User: Which surface of the target does this minibinder cover? The target is an ArsR/SmtB family metalloregulator transcription factor from an unclassified Micromonospora.

Target sequence: MSDLDLAFAALGDPVRRALVTRLAHGDATVGELAEPFDLTPQAISHHVGVLRRCGLVEQRREGTRRPCRLRADRLAPLGAWLDEQRRAWDDRLDALDRHLDDGAGSR

Starting binder: SREEVRAQIDDLRREFRAAMAAGDELGAFLVMANVRYLAMQAARTDPEAARDYGRLLDELIEEKRRS

Modelled complex:
């Protein structure tokens, strides 16, 4: 599974999408991220771990705090990949049309 | 079920359009990422659903480009 596939899989979870949205507005600790969710800090820490492993989030020590930060630069390749994936879907639809019309089709 | 897939597609389209209307580029992107995930999850077990999600993804990408 590619690094891009891992990132897209991580974004399949609605909690992780909400965490990404929140971190786009500023850094936060796990405790701060947990407050607006009806989830334990341990559950949020698990989700942050998934986002860290796929490279979308980093966590650093800042004194006694460990704030999480969104790696917004890592979202651009996902957008570019979606554009390429759309072209692949179009190719599949065109190929299907050509097979259905194979007796009259052109290349 | 087909009914559940169609209802989910309607919900996702609505969510995407709400994000676009709000100028929420990240939110719109996250909807597209979710639709891609759903298409890939369905590919082996429900190819018809996968095609439906794939067509939705194409629709959303094109709608974003026009905005």
């Amino acid at each position: 599974m590619s690094d891009l596939d891992l990132a897209f899989a991580a974004l399949g979870d609605p909690v992780r999408r909400a965490l990404v949205t929140r971190l786009a507005h500023g850094d936060a600790t796990v405790g701060e991220l947990a407050e607006p969710f009806d989830l334990t800090p341990q559950a949020i820490s698990h989700h942050v771990g998934v986002l860290r492993r796929c490279g979308l989030v980093e966590q650093r020590r800042e004194g006694t705090r460990r704030p999480c930060r969104l790696r917004a630069d890592r979202l651009a390749p996902l957008g570019a990949w979606l554009d390429e994936q759309r072209r692949a879907w179009d190719d599949r639809l065109d190929a299907l049309d050509r097979h259905l019309d194979d007796g009259a089709g052109s290349r | 079920s087909r009914e559940e897939v169609r209802a989910q597609i309607d919900d996702l389209r609505r969510e995407f359009r709400a994000a676009m209307a709000a100028g929420d580029e990240l939110g719109a992107f996250l909807v597209m990422a979710n639709v891609r995930y759903l298409a890939m999850q369905a590919a082996r077990t429900d190819p018809e659903a996968a095609r439906d999600y794939g067509r939705l993804l194409d629709e959303l990408i094109e709608e974003k480009r026009r905005s």

Model: It covers a helical, largely hydrophobic patch including the target's F8, L11, V20, L75, L78, W81 and L82, bordered by R17, R86 and D90. The binder's second helix makes most of the contacts, helped by its third. Every structure and binding effect here is a computed, presumably reasonable guess, with nothing measured.

User: With that binder as the reference, what do the swaps D58P and R65E do?

Model: They are predicted to impair binding. In the binder's third helix, D58 and R65 sit near like charges, the target's D90 and R86. Neither replacement holds a steady contact, and the binder shifts, losing its N34 hydrogen bond to target R17. Proline may strain the helix.

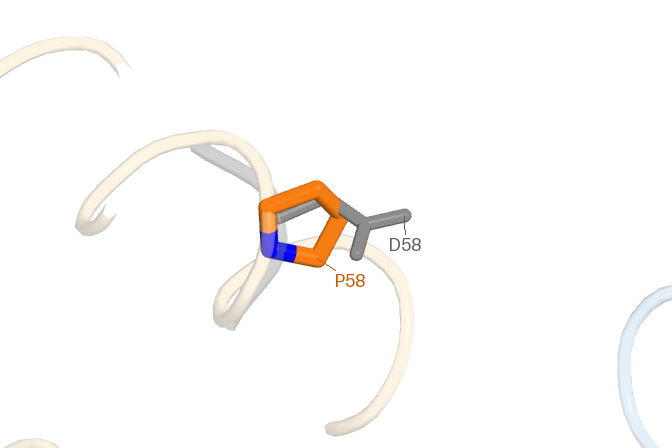
D58P, with no target residue near enough to draw; close-ups show old side chains gray, new ones orange and target residues blue. Here and below, any dashes link polar atoms that lie close in one sampled model; a bond that most other predictions lack is treated as absent in the text.

User: What about M32F with D58W?

Model: The pair comes out far behind in the prediction. Binder M32 rests on target L82 in the reference, but with these two bulky rings no reliable pose emerges. Crowding is one possibility.

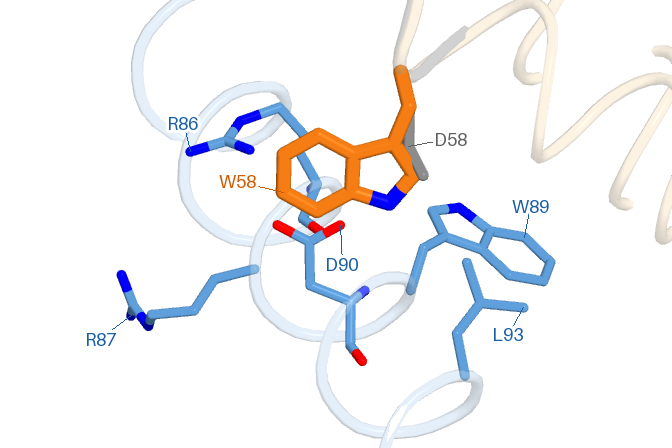
D58W overlaid on the reference pose, near target R86, W89 and D90.

User: And L57M with D58S?

Model: This is a poorer predicted binder. Binder position 57 trades target L82 for F8 and W89, while S58 only grazes W89, D90 and L93. The binder moves, and its F29 leaves target G79 and L82, which may outweigh the new contacts.

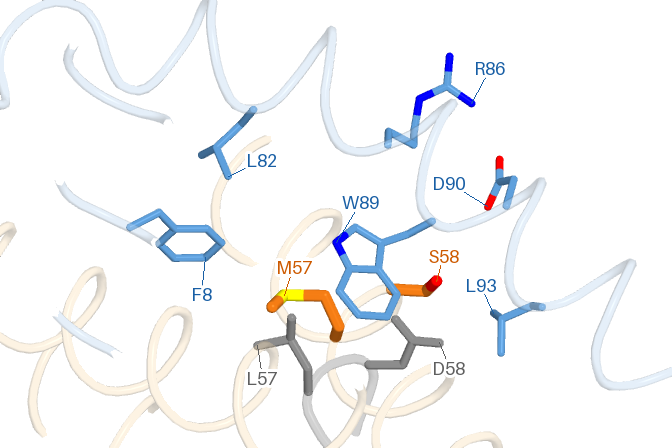
D58S and L57M with target F8, L82, W89 and D90.

User: How does a round with L30E and A33F go?

Model: It underperforms badly in silico. In the reference's second helix, L30 lies against target L11, R17 and V20, and A33 against F8 and L11. The variant has no dependable placement, perhaps because a charge and a large ring fit this snug, greasy area poorly.

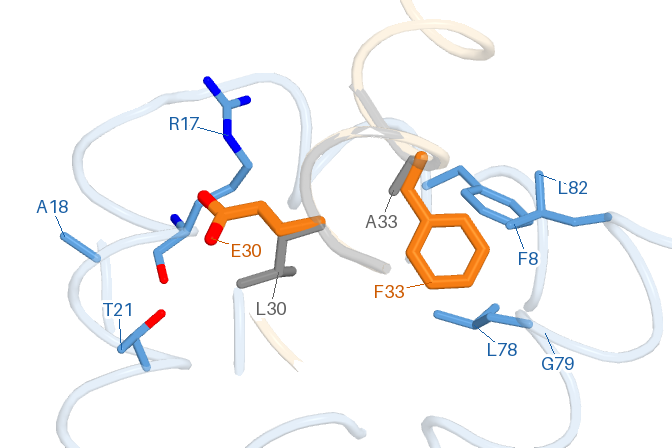
L30E and A33F overlaid on the reference pose, near target F8, R17 and L82.

User: Y37W and R65Y?

Model: These swaps are predicted to impair binding severely, leaving the pose uncertain. Binder Y37 covers the target's small A9 and G12, where tryptophan might not fit, but R65's contact with target R86 is also at stake.

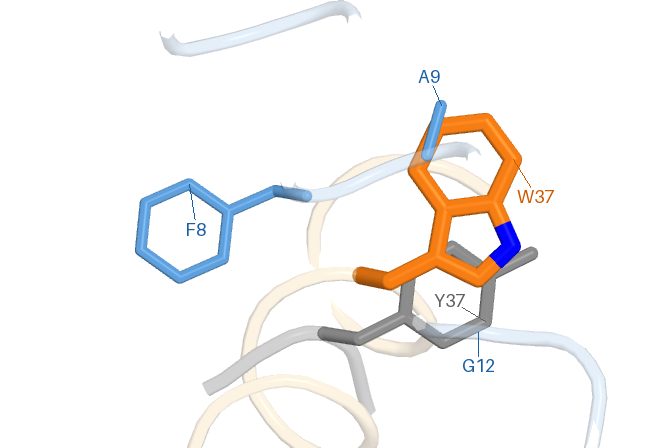
Y37W with target F8, A9 and G12.

User: What happens with L30F and R36K?

Model: The result is a far poorer predicted binder, with no trustworthy pose. Binder R36 forms a salt bridge with target D5 and lies along F8, W81 and L82. Lysine keeps that charge, so the ring replacing L30 beside target L11 and V20 may be the bigger disturbance.

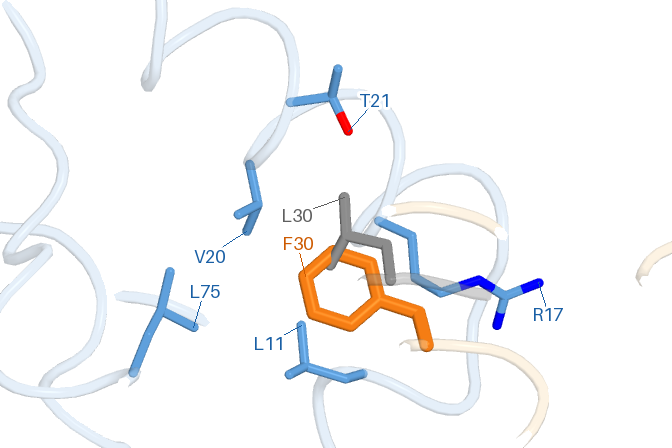
L30F with target L11, R17 and V20.

User: What if D58W is paired with M32V?

Model: That comes out far behind in the prediction. Binder W58 reaches target W89 and L93, but V32 lacks methionine's hold on L82. The binder shifts and its N34 loses the hydrogen bond to target R17, so the new packing apparently fails to compensate.

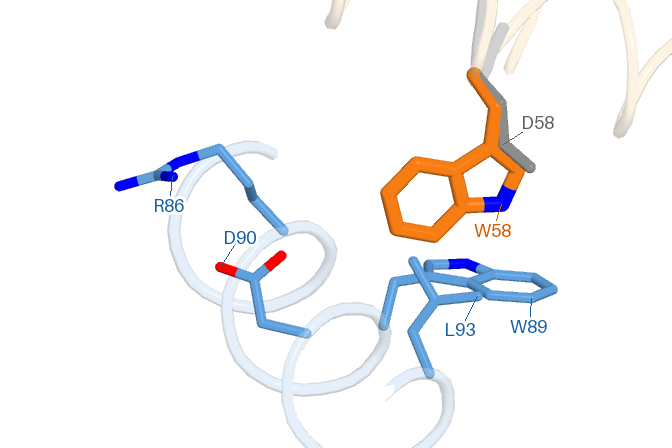
D58W with target R86, W89, D90 and L93, the old binder overlaid on the new pose.

User: And A50L with D58E?

Model: The variant underperforms in silico. In the binder's third helix, L50 packs against target W89, which alanine only brushes, and E58 skims L93. The pose moves, however, parting binder F29 from target L75 and A33 from L11, possibly a poor trade.

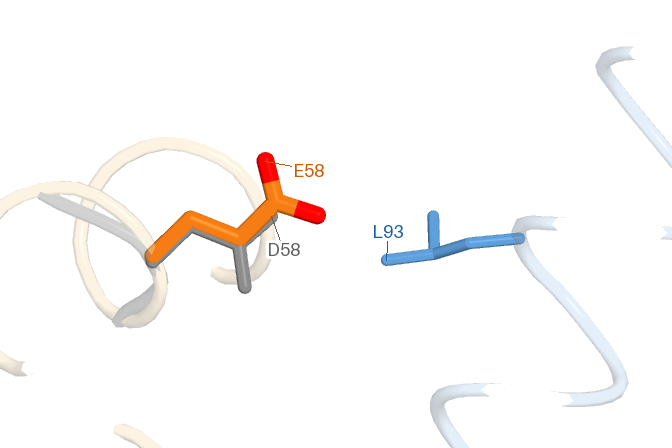
D58E with target L93, the old binder overlaid on the new pose.

User: How about F29I and L57Q?

Model: They are predicted to impair binding sharply, and no clear pose remains. Binder F29 nestles among target L11, L75, L78, G79 and L82, and L57 also touches L82. A smaller side chain and a polar one probably cover this hydrophobic surface less well.

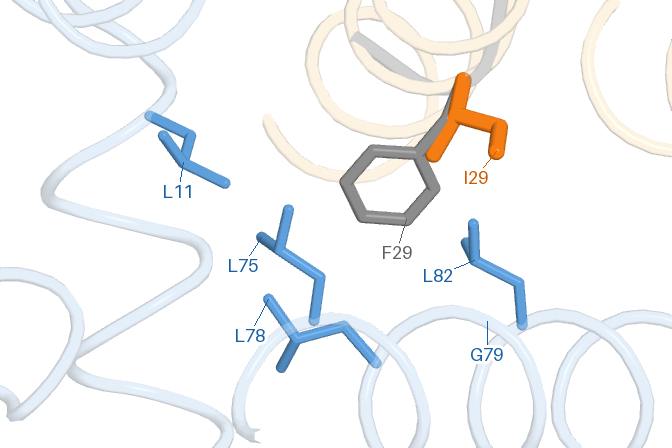
F29I overlaid on the reference pose, among target L11, L75, L78 and L82.

User: L30G and Y37G?

Model: This binder underperforms heavily in silico and has no settled position. Glycine removes the side chains covering target L11, R17 and V20 and, further along, A9 and G12. It may also loosen the binder's second helix.

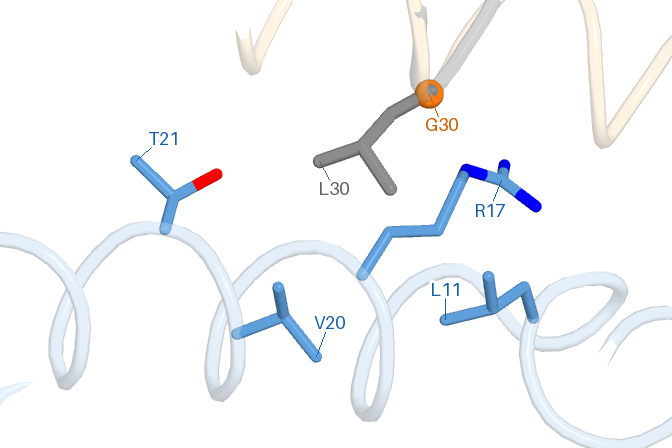
L30G overlaid on the reference pose, near target L11, R17 and V20.

User: What do R36N and A39I do?

Model: They come out ahead in the prediction, and this becomes the reference. Binder N36 still touches target W81 and L82 but gives up arginine's contact with F8 and salt bridge to D5. I39 lacks alanine's steady contact with target W89, and binder L57 eases off L82. These losses don't explain the gain, and neither swap is isolated.

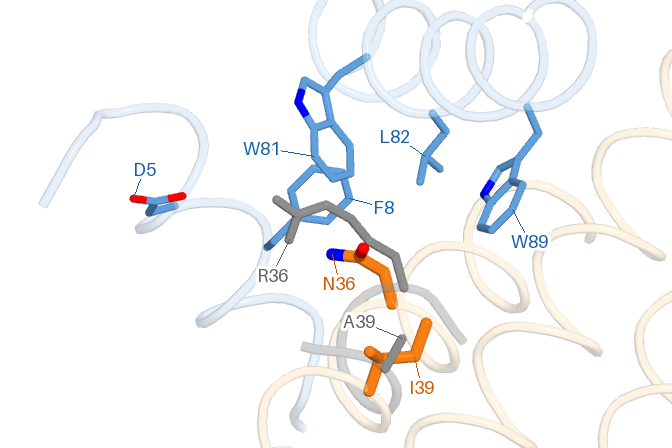
R36N and A39I with target D5, F8, W81, L82 and W89.

User: On that reference, what about N34D and R65Y?

Model: They make a much poorer predicted binder. Binder N34 hydrogen-bonds to target R17, which aspartate could in principle pair with, and tyrosine removes a like charge near target R86. Yet the pose becomes unreliable, for reasons the contacts don't reveal.

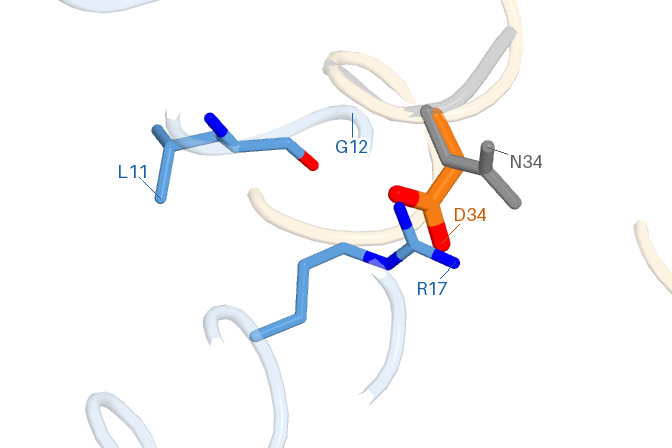
N34D overlaid on the reference pose, near target L11, G12 and R17.

User: F29L with A33F?

Model: The prediction puts this far behind, without a credible pose. The binder loses its ring beside target L75, L78 and L82 and gains one where alanine meets F8 and L11. Large and small side chains may each need their own place.

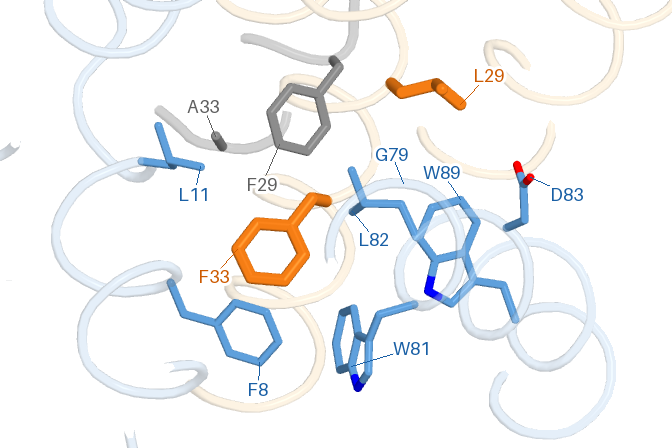
F29L and A33F with target F8, L11, W81 and L82.

User: And L26E with N34K?

Model: Binding is predicted to be greatly impaired, and the placement is uncertain. Binder L26 touches target V20, an unpromising partner for glutamate. Lysine at 34 could be repelled by target R17, where asparagine makes a hydrogen bond.

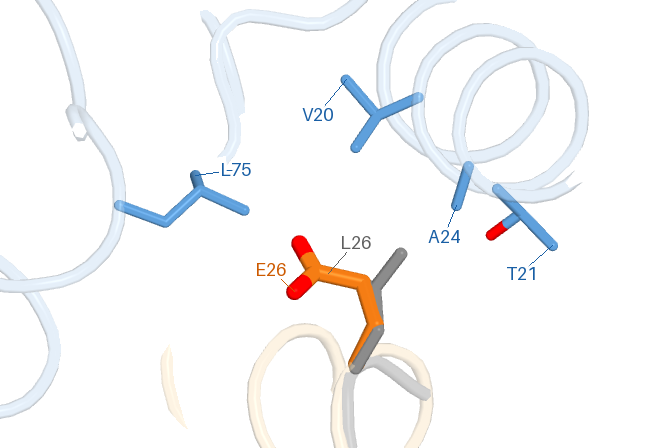
L26E overlaid on the reference pose, near target V20, T21 and A24.

User: How do A33N and L57I fare?

Model: They underperform by a wide margin in silico, giving no firm pose. Binder L57 now only brushes target L82, so a larger, polar residue replacing A33 against target F8 and L11 seems the likelier cause.

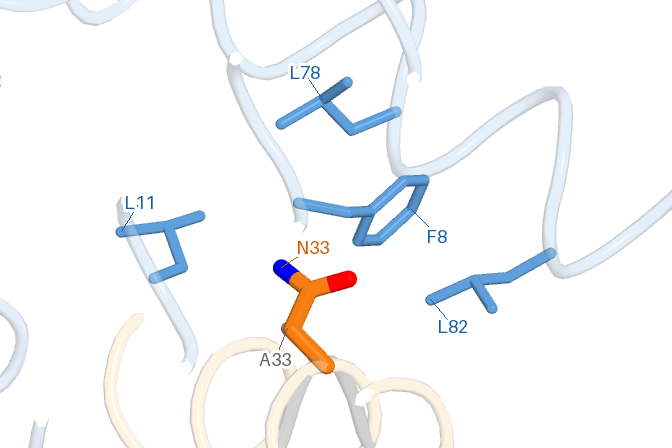
A33N overlaid on the reference pose, near target F8, L11 and L82.

User: L30V and E62K?

Model: This is a far poorer predicted binder, its pose unresolved. Lysine removes the like charge that binder E62 holds near target D90, but valine may be too short to replace L30 against target L11, R17 and V20.

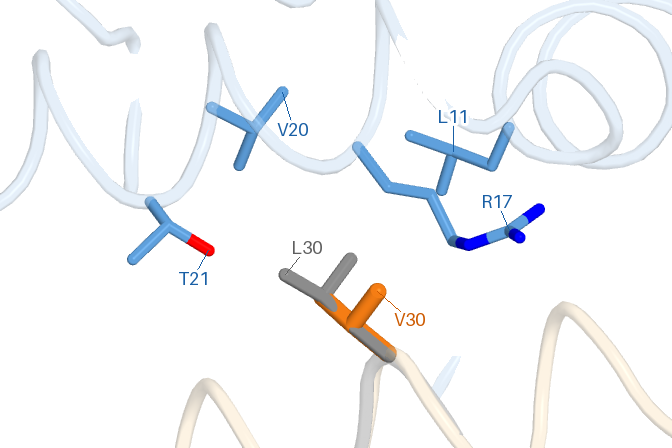
L30V overlaid on the reference pose, near target L11, R17 and V20.

User: What about L30I with D58Q?

Model: The round comes out far behind in the prediction, with no convincing pose. Isoleucine matches leucine's size but branches earlier, so shape may matter against target L11 and V20. Binder D58, which hydrogen-bonds to target W89 in this reference, changes too, so the cause stays open.

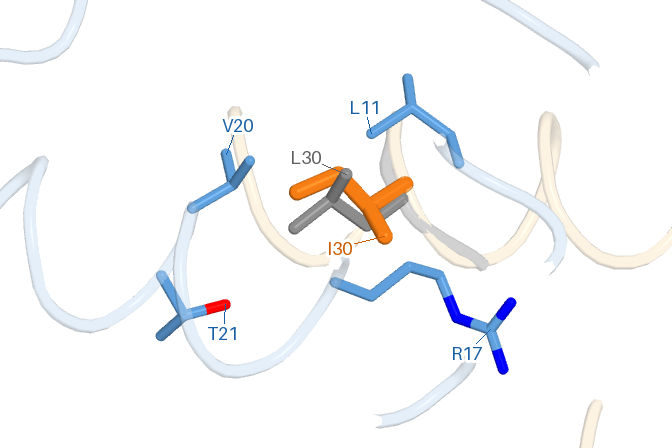
L30I overlaid on the reference pose, near target L11, R17 and V20.

User: And D58N with I61L?

Model: The pair outperforms the reference in silico and is carried forward. Binder N58 drops aspartate's hydrogen bond to target W89 and has no steady contact, while L61 touches target L82 and R86, where I61 reaches only R86. Added packing or one less negative charge may help, but the two can't be separated.

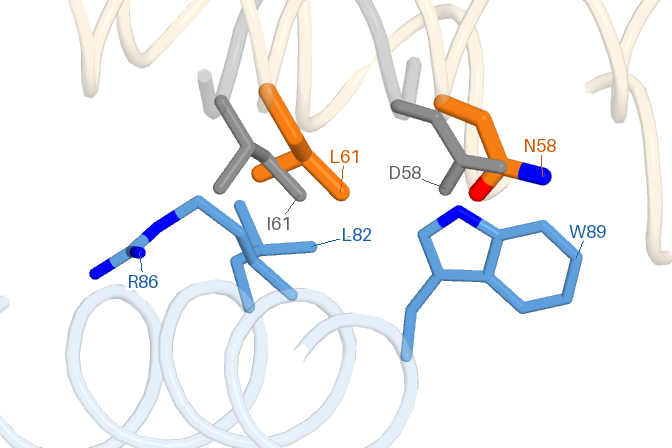
I61L and D58N with target L82, R86 and W89.

User: Which design is best overall?

Model: This last one, carrying R36N, A39I, D58N and I61L, is a far better predicted binder than the start, with a confidently modelled interface.

Final binder: SREEVRAQIDDLRREFRAAMAAGDELGAFLVMANVNYLIMQAARTDPEAARDYGRLLNELLEEKRRS

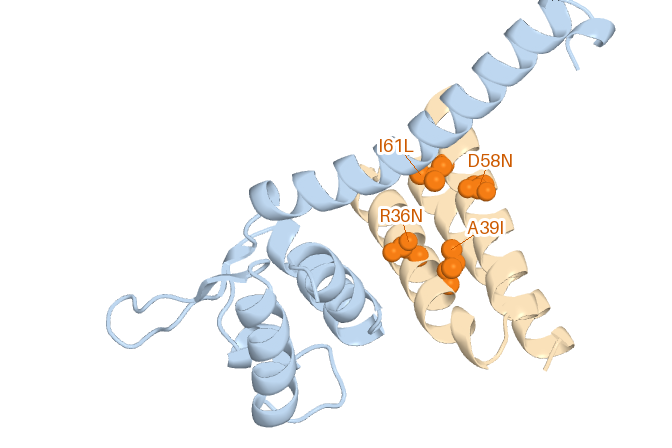
The final complex, target pale blue and binder pale orange, with side chains changed from the start as orange spheres.

User: So what does this target want from a binder?

Model: The predictions favor a hydrophobic face on the binder's second helix: aromatic F29 against target L75, L78, G79 and L82, L30 against L11, R17 and V20, little A33 against F8 and L11, L26 on V20, and Y37 over A9 and G12. Neutral, polar N34 hydrogen-bonds to target R17.

They also favor the pairing of binder N36, beside target W81 and L82, with I39, and of L61, on target L82 and R86, with N58. The salt bridge to target D5 appears dispensable, and the like charges of binder E62 and R65 are tolerated.

Because every swap comes with a partner, the cautions are inferences. Avoid shrinking binder F29, enlarging A33, replacing L30 even conservatively, charging positions 26 or 34, and adding bulk to the third helix at the cost of the second helix's contacts.